Sequence changes in a minibinder against the DNA helicase RuvA

The target is the Holliday junction DNA helicase RuvA from Lactobacillaceae.

Target sequence: MYEFMDGKVVEVTPAYIVLLVNGIGYLIYTADPYRFEVDQDRTVRVYIYQAVSDSAMLLYGFYESADKKLFEKLINVSGIGPKSALAILAGKDRGGLISAINNKDVKFLTRFPGVGKKLRSRLSWIFKEKWRI

Starting binder sequence: MSERERRREREFEEWAQFYIEALRENLDNDGAFVAVLRSFAETAERNFDPEGAERVVQRLREFADDVEDEEKRELIRALARMLEILAEERRRNQ

Folding the sequences together gives this model.
Amino acid sequence: MYEFMDGKVVEVTPAYIVLLVNGIGYLIYTADPYRFEVDQDRTVRVYIYQAVSDSAMLLYGFYESADKKLFEKLINVSGIGPKSALAILAGKDRGGLISAINNKDVKFLTRFPGVGKKLRSRLSWIFKEKWRI
Amino acid sequence: MSERERRREREFEEWAQFYIEALRENLDNDGAFVAVLRSFAETAERNFDPEGAERVVQRLREFADDVEDEEKRELIRALARMLEILAEERRRNQ
Repeated sequence: MYEFMDGKVVEVTPAYIVLLVNGIGYLIYTADPYRFEVDQDRTVRVYIYQAVSDSAMLLYGFYESADKKLFEKLINVSGIGPKSALAILAGKDRGGLISAINNKDVKFLTRFPGVGKKLRSRLSWIFKEKWRI
Repeated sequence: MSERERRREREFEEWAQFYIEALRENLDNDGAFVAVLRSFAETAERNFDPEGAERVVQRLREFADDVEDEEKRELIRALARMLEILAEERRRNQ
């Protein structure tokens, strides 16, 4: 099981980086890929969470060890999968999102940027009337 | 279309697919579903590619069509509409 990888960042995308380690390019999903810069002259350490299933092996990576620990805690405490945990950590207010999940805070969770006023009002009513967290 | 434009389009679609799979994993967990959806919306503007938006909107609508929960279905469609509006705004401002 991989704890970390020391390698060179050769690609950065919105969802993942590619880390070159001894001739192997590892695709590593990360919450904040733009903390990494493509630089084939610099070795960086990426902290790894390895998710293995019957059909796939996925690597999740973190710039700091503390971020990996938060990710693991989110999975263990909230019972969500690693993709979902990474997605939540990618949000602007990860602490607010984590708290809202744990406390089932419907008001916080229903605020969506870009949604029109009429639709937003209807969704607010639907949550109050139909959804119980 | 240039190679750089094709790469950005593919990367946006791959990013969106990661979130769609996360939403699918949480169809039975309302809090996590809406939190993932909100994170999707928050990060979409940052990563937005107008050329890839049409295909992502189509994928979101196909996903919504498979969702039995009416409220979750409507939320996915609202996200698809947000991406459409953003794409239209980008075209008008060009």

Every structure and outcome below was computed by a model that predicts how the two chains fit together; nothing was measured.

1. The first variant put alanine in place of Arg8, tyrosine in place of Asn47 and serine in place of Asp49. In the starting design, the best design so far, Asn47 on the binder's second helix lay against target Pro14, while Arg8 and Asp49 had no steady contact. The predicted effect was negative, and the starting design stayed in place. Tyr47 kept Pro14 and added target Tyr34, but the binder shifted, and Glu11 and Trp15 on its first helix lost their contacts with target Thr13 and Pro14. That shift may explain the loss, though no single mutation could be blamed.

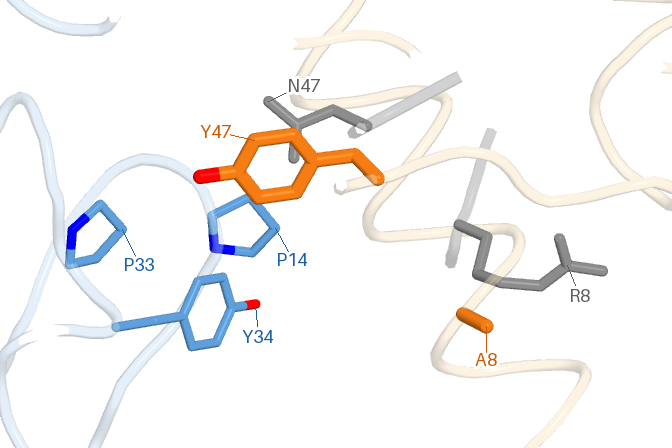
Tyrosine in place of Asn47 and alanine in place of Arg8, with the old side chains in gray, the new ones in orange and target Pro14, Pro33 and Tyr34 in blue. Only one of the repeated predictions is pictured each time, with dashes for its possible hydrogen bonds; the text goes by what most predictions agree on, which may be fewer bonds.

2. The next variant carried valine in place of Tyr19, glutamic acid in place of Asp69 and glutamine in place of Glu74. Tyr19, on the first helix, touched target Ala87; Asp69, in a loop, came only marginally near target Trp131; Glu74, on the fourth helix, formed a salt bridge with target Arg122. A large predicted loss followed, and the variant was dropped. The model could not place this binder reliably, so its new contacts cannot be read. Glutamine has no charge to pair with Arg122, which may have contributed, but the three mutations were not separated.

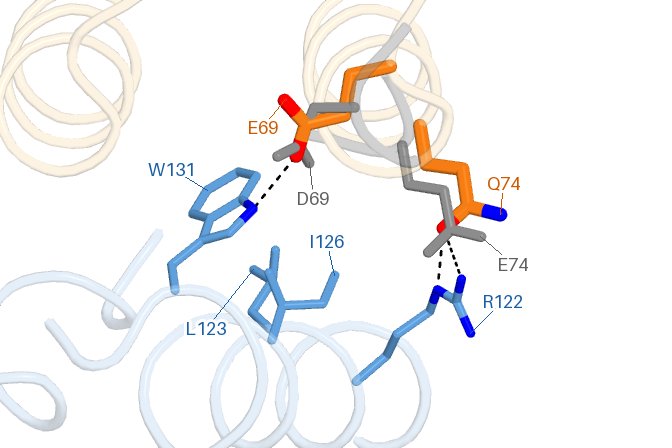
Glutamine in place of Glu74 and glutamic acid in place of Asp69, near target Arg122, Leu123, Ile126 and Trp131.

3. Here serine stood in place of Asn26, tyrosine in place of Asn47 and tyrosine in place of Met82. Asn26, at the end of the first helix, hydrogen-bonded to target Ser84; Asn47 touched Pro14; Met82, on the fourth helix, was only loosely near target Pro113. This variant is expected to be a much stronger binder, and it became the best design so far. Ser26 kept only slight contact with Ser84, while Tyr47 again reached Pro14 and Tyr34. Tyr82 lay against target Val115 and Leu119 and hydrogen-bonded to the backbone of Gly116. The larger aromatic side chains probably helped, but the mutations came together and the pose moved, so the credit stays shared.

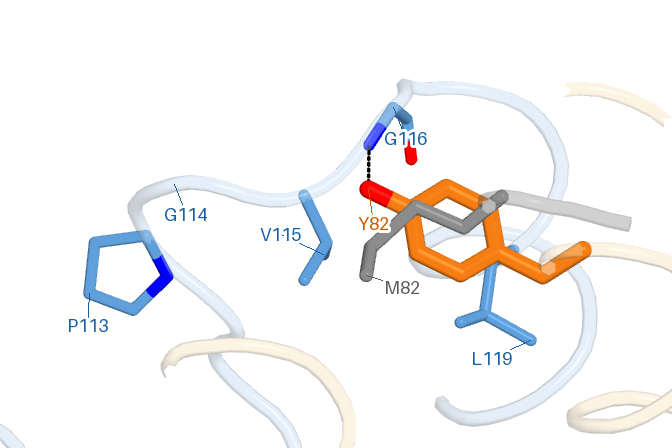
Tyrosine in place of Met82, near target Pro113, Gly114, Val115, Gly116 and Leu119.

4. A single mutation placed lysine in place of Arg46, a second-helix residue with no steady target contact. The predicted effect was neutral, and the best design so far was kept. Lys46 made no steady contact either. Both side chains are positively charged, so a small effect is unsurprising at a position that does not touch the target.

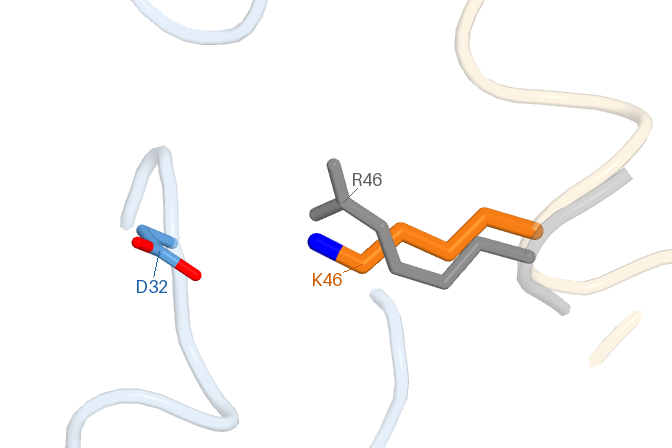
Lysine in place of Arg46, with target Asp32 drawn.

5. Three first-helix mutations came next: aspartic acid in place of Glu11, tryptophan in place of Glu14 and leucine in place of Phe18. Glu11 touched target Thr13 and Pro14, Glu14 was only marginally near target Tyr16, and Phe18 sat among target Tyr29, Tyr60, Lys83 and Leu86. The variant is predicted to be harmful, and it was not carried forward. Asp11 kept only Pro14, and Trp14 settled against Tyr16. Leu18 held Tyr29 and Lys83 and gained Ala15, but lost Tyr60 and Leu86. Replacing a broad aromatic ring with a smaller side chain may have cost packing, although the mutations were not tested apart.

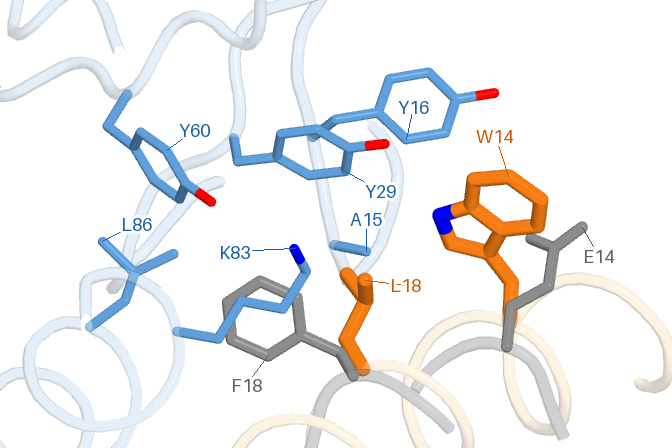
Leucine in place of Phe18 and tryptophan in place of Glu14, near target Ala15, Tyr16, Tyr29, Tyr60, Lys83 and Leu86.

6. This variant had glutamine in place of Glu11, glutamine in place of Glu14 and alanine in place of Leu75. Glu11 touched Thr13 and Pro14, Glu14 was at the margin near Tyr16, and Leu75, on the fourth helix, lay against target Ile126 and Phe127. No real change was predicted, so the best design so far stood. Gln11 and Gln14 kept the earlier contacts, while Ala75 touched target Leu123 instead. Apparently neither the charges at 11 and 14 nor the full bulk at 75 mattered much to the prediction.

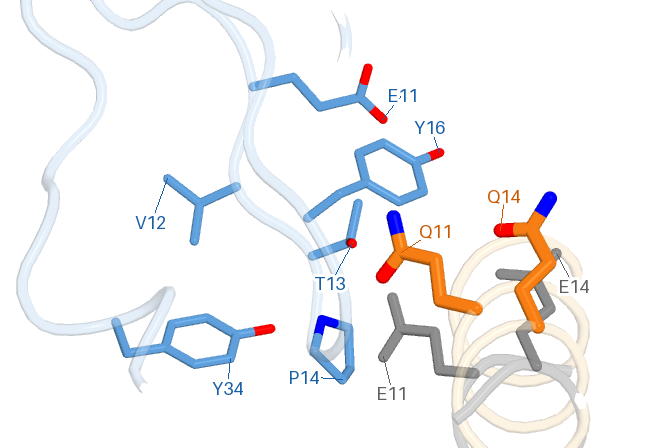
Glutamine in place of Glu11 and of Glu14, near target Glu11, Val12, Thr13, Pro14, Tyr16 and Tyr34.

7. Leucine went in place of Val34, alone. Val34, on the second helix, packed against target Leu109 and Phe127. The result was a plain predicted gain, and this variant became the best design so far. Leu34 held both neighbors and added target Trp131. Nearby, binder Asp28 formed a salt bridge with target Arg132 and Asn29 met target Ile133. A slightly larger nonpolar side chain probably filled this greasy spot better.

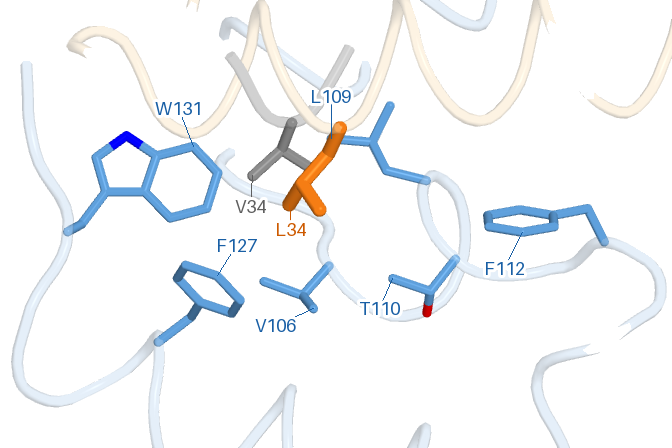
Leucine in place of Val34, near target Val106, Leu109, Thr110, Phe112, Phe127 and Trp131.

8. The next variant combined glutamine in place of Glu11, isoleucine in place of Val36 and leucine in place of Ala78. Glu11 touched Thr13 and Pro14; Val36, on the second helix, lay against target Ser84, Ala87 and Ile88; Ala78, on the fourth, was marginally near target Gly114 and Val115. The combination is predicted to be harmless but no better, and it was set aside. Gln11 and Ile36 repeated the old contacts, and Leu78 found no steady one. Isoleucine is close to valine in character, which fits the flat result.

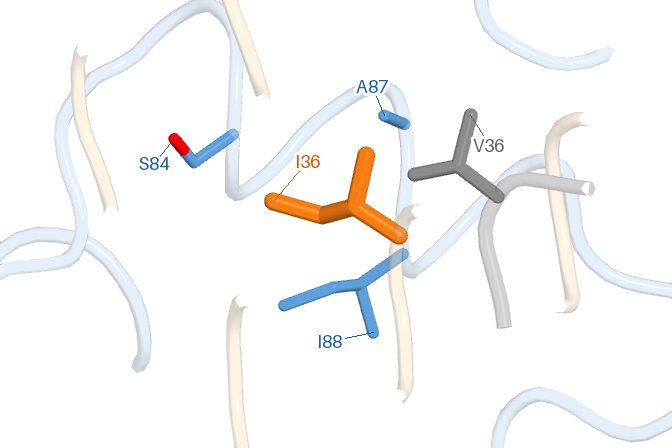
Isoleucine in place of Val36, near target Ser84, Ala87 and Ile88.

9. Valine was tried in place of Arg38. This second-helix arginine packed among target Leu97, Phe108, Leu109 and Phe112, and its side chain hydrogen-bonded to the backbone of Phe108. The predicted effect was close to nil, and Arg38 was retained. Val38 kept Leu97 and Leu109 but gave up the hydrogen bond. Nonpolar packing may have offset that loss.

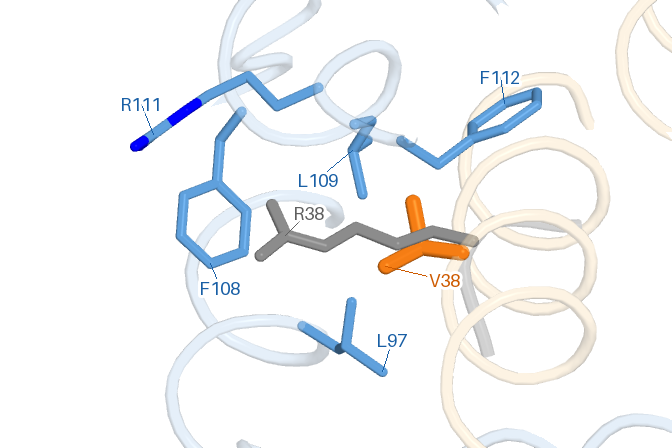
Valine in place of Arg38, near target Leu97, Phe108, Leu109, Arg111 and Phe112.

10. Arginine was placed in place of Glu74, which touched target Leu119 and formed the salt bridge with Arg122. This one mutation is expected to give a far weaker binder, so Glu74 stayed. Arg74 had only slight contact with Leu119, the pose shifted, and Asp28 lost its salt bridge with Arg132. The likely reason is charge: a positive side chain would repel Arg122 where a negative one had paired with it.

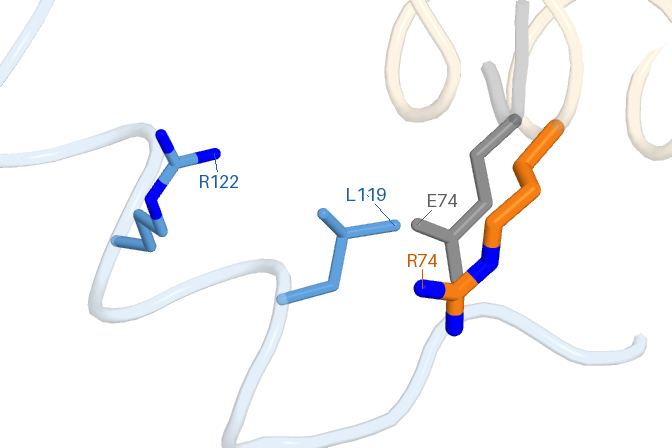
Arginine in place of Glu74, near target Leu119 and Arg122.

11. This variant had asparagine in place of Gly31, isoleucine in place of Glu42 and serine in place of Asp69. Gly31 was only marginally near target Ile101, Leu109 and Trp131. Glu42 packed against target Lys92 and hydrogen-bonded to its backbone, and Asp69 was loosely near target Lys130. A predicted loss resulted, and the best design so far was unchanged. Asn31 gained Trp131 and a hydrogen bond to the backbone of target Glu129, but Ile42 and Ser69 had no steady contact, and the shifted pose lost the Asp28 salt bridge. Isoleucine's side chain cannot hydrogen-bond, a possible part of the cause.

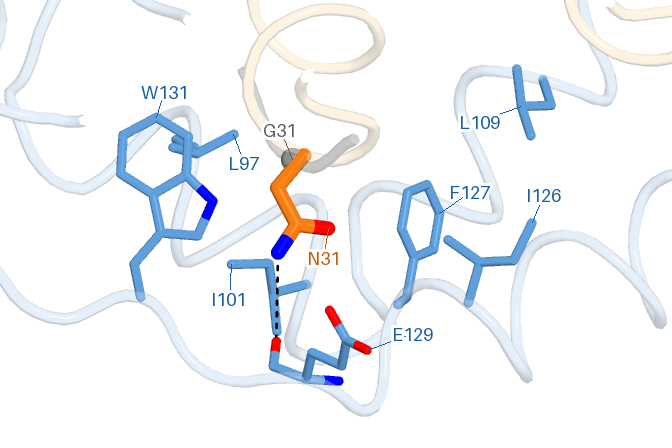
Asparagine in place of Gly31, near target Leu97, Ile101, Leu109, Ile126, Phe127, Glu129 and Trp131.

12. Aspartic acid in place of Glu14, asparagine in place of Asp30 and arginine in place of Tyr47 were tested together. Glu14 was marginal near Tyr16. Asp30, at the start of the second helix, touched Phe127, Trp131 and Arg132 and hydrogen-bonded to Arg132's backbone. Tyr47 lay on Pro14 and Tyr34. The variant is expected to be a weaker binder and was rejected. Arg47 formed a salt bridge with target Asp32 and kept Tyr34, but Asn30 lost Arg132, as did Asp28. Removing a negative charge beside Arg132 may have hurt, though the mutations remain entangled.

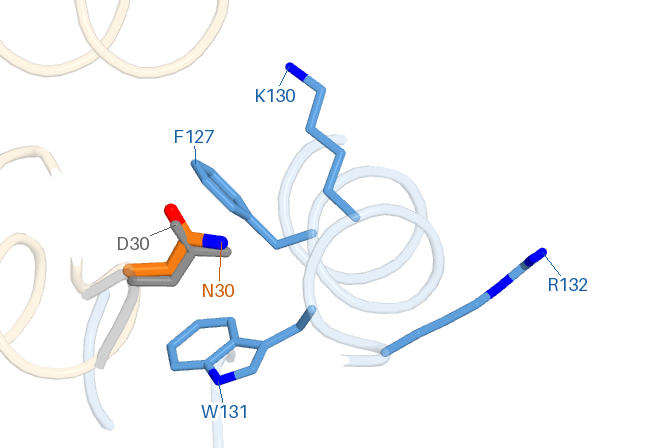
Asparagine in place of Asp30, near target Phe127, Lys130, Trp131 and Arg132.

13. Glutamine in place of Ala22, tyrosine in place of Glu25 and leucine in place of Arg38 made up this variant. Ala22 touched target Lys83, and its backbone hydrogen-bonded to Ser84. Glu25 packed on Gly81 and Lys83 and hydrogen-bonded to Ser84 and to the backbones of Gly81, Lys83 and Ser84. Arg38 had the contacts described earlier. The predicted loss was large, and nothing was carried forward. No dependable pose emerged to show new contacts. Tyrosine lacks the negative charge that Glu25 held beside Lys83, one plausible cause among several.

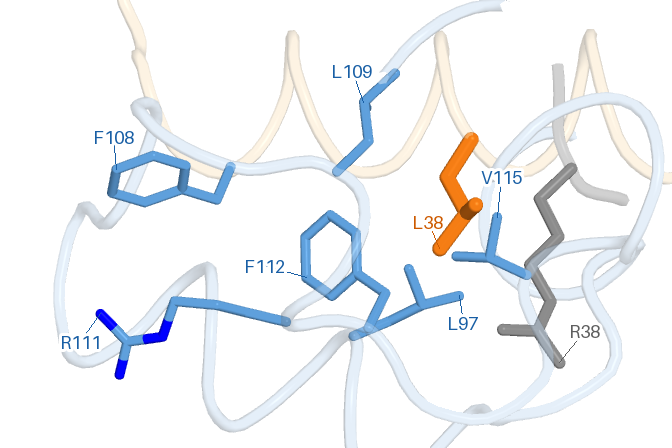
Leucine in place of Arg38, near target Leu97, Phe108, Leu109, Arg111, Phe112 and Val115.

14. Alanine replaced a single loop residue, in place of Leu27, which had only a slight brush with target Arg132. The mutation is predicted to be harmless, without improving on the best design so far. Ala27 had no steady contact, and small gains and losses elsewhere came to nothing clear. A side chain with so little contact probably had little to lose.

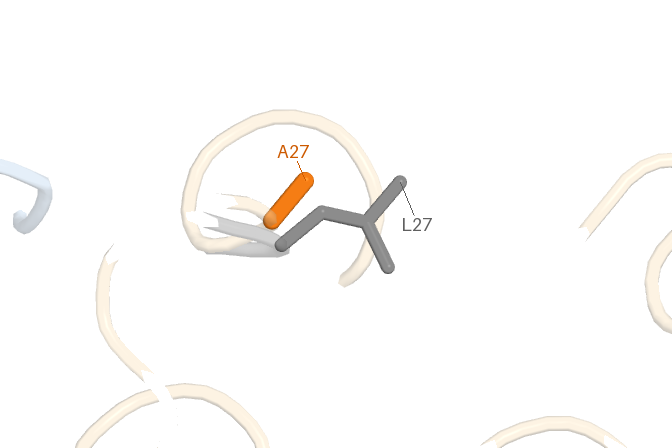
Alanine in place of Leu27, with no target residue close enough to be drawn.

15. Glutamine in place of Ala22, tryptophan in place of Asp30 and valine in place of Tyr82 came together. Ala22 and Asp30 had the contacts already given, and Tyr82 now lay against Pro113. The predicted effect was strongly negative, and all three were discarded. The binder's placement was again too uncertain to interpret. Swapping the small, charged Asp30 for a bulky, uncharged ring may have been one problem, but the variant cannot isolate it.

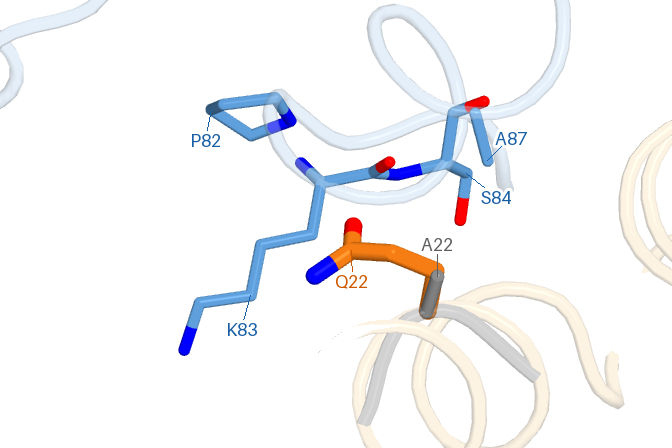
Glutamine in place of Ala22, laid onto the earlier design's pose, near target Pro82, Lys83, Ser84 and Ala87.

16. This variant carried asparagine in place of Ser26, proline in place of Glu42 and tyrosine in place of Glu74. Ser26 was marginally near Gly79 and Ser84, Glu42 held Lys92, and Glu74 held Leu119 and Arg122. It is predicted to be severely harmful, and the best design so far remained. The model offered no trustworthy arrangement to examine. Tyrosine cannot replace the charge that paired with Arg122, a likely contributor, although proline within a helix was a confounding change.

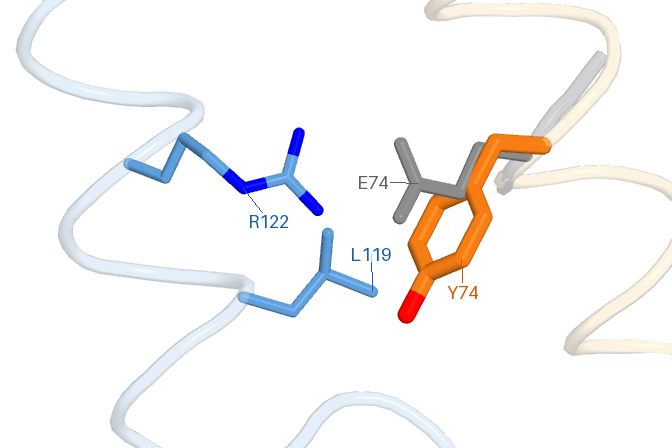
Tyrosine in place of Glu74, laid onto the earlier design's pose, near target Leu119 and Arg122.

17. Lysine in place of Glu11, glutamine in place of Glu14 and lysine in place of Leu75 were combined. Glu11 touched Thr13 and Pro14, Glu14 was marginal near Tyr16, and Leu75 packed on Leu123. A large loss was predicted, and the variant was abandoned. Lys11 kept only Pro14, while Lys75 reached Trp131 and hydrogen-bonded to the backbone of Arg132. The pose shifted, and Asp28 lost its salt bridge with Arg132. A charged side chain may suit the nonpolar setting of position 75 poorly, but Lys11 could share the blame.

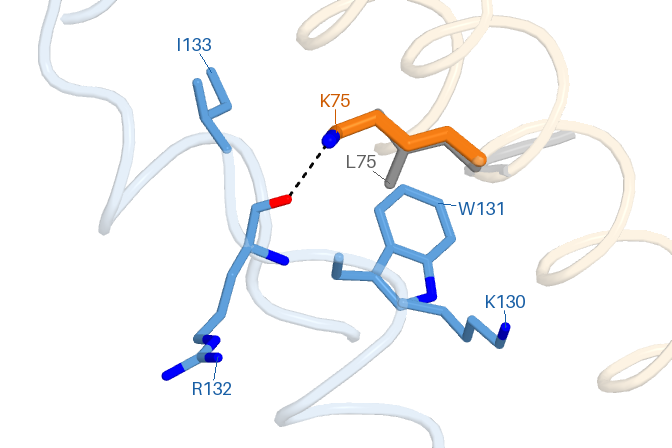
Lysine in place of Leu75, with the old binder laid onto the new pose, near target Lys130, Trp131, Arg132 and Ile133.

18. Threonine in place of Asn29, glutamine in place of Asp30 and tyrosine in place of Ala32 were tried at the start of the second helix and the loop before it. Asn29 touched Gly79 and Ile133 and hydrogen-bonded to the backbone of Ser78; Asp30 held Phe127, Trp131 and Arg132; Ala32 touched Ile80. The variant is predicted to be harmful and was not kept. Tyr32 added Ile101, but Thr29 had no steady contact and Gln30 kept only Trp131. Losing Asp30's negative charge near Arg132 may have outweighed Tyr32's gain.

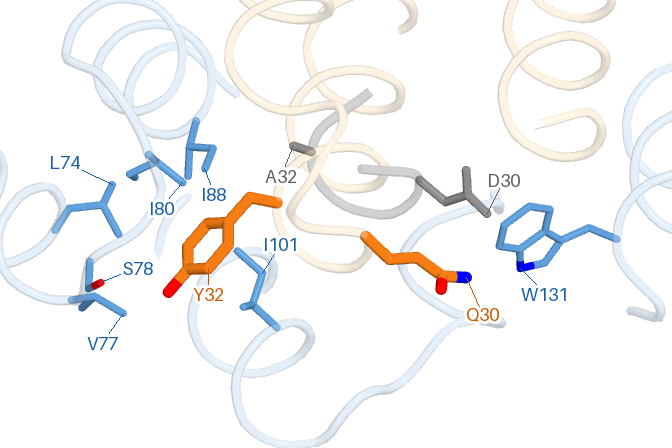
Tyrosine in place of Ala32 and glutamine in place of Asp30, near target Leu74, Val77, Ser78, Ile80, Ile88, Ile101 and Trp131.

19. Glutamic acid was placed in place of Ala35, a second-helix residue packed against target Ile88, Leu97 and Ile101. The predicted effect was negative, and Ala35 stayed. Glu35 formed a salt bridge with Lys130 and touched Trp131, yet it lost Leu97 and Ile101, and the pose shifted. A charged side chain probably fits poorly among these nonpolar neighbors, even with a new partner.

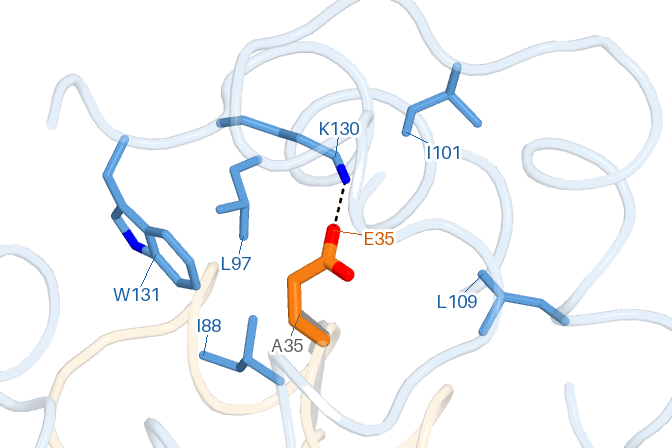
Glutamic acid in place of Ala35, near target Ile88, Leu97, Ile101, Leu109, Lys130 and Trp131.

The overall best was the variant with leucine in place of Val34, which also carried Ser26, Tyr47 and Tyr82. Its predicted improvement over the starting design was large, but whether it truly binds is unknown.

Final binder sequence: MSERERRREREFEEWAQFYIEALRESLDNDGAFLAVLRSFAETAERYFDPEGAERVVQRLREFADDVEDEEKRELIRALARYLEILAEERRRNQ

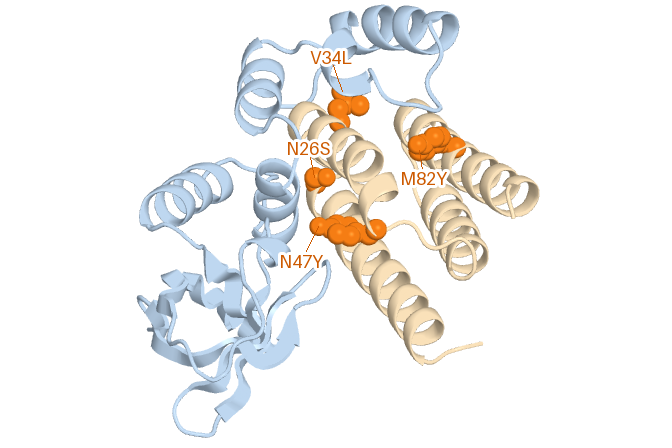
The whole final complex, with the target in pale blue, the binder in pale orange and the side chains that differ from the start as orange spheres.

What this target wants from a binder, as far as the predictions showed, was a nonpolar second helix flanked by well-placed acids. Position 34 favored leucine against Leu109, Phe127 and Trp131, and position 35 favored a small nonpolar residue over a charged one. Position 36 accepted valine or isoleucine. The clearest charge lesson was at position 74, where glutamic acid faced Arg122: reversing its charge alone was very costly, and both uncharged replacements appeared in failing combinations.

The predictions also favored keeping Asp30 near Arg132, Glu25 beside Lys83 and Glu42 at Lys92, though their replacements were tested only alongside other mutations. Phe18 is likewise best kept, with the same doubt. Tyrosines at 47 and 82 belonged to a strongly improved combination, but Tyr47 also appeared in a losing one, so neither is proven helpful alone. Positions 27, 38 and 46 tolerated the single mutations tried there, and position 11 accepted glutamine. The main things to avoid were positive charge facing Arg122 and charge buried among nonpolar target residues; lysine at 75 and proline at 42 remain suspects rather than settled causes.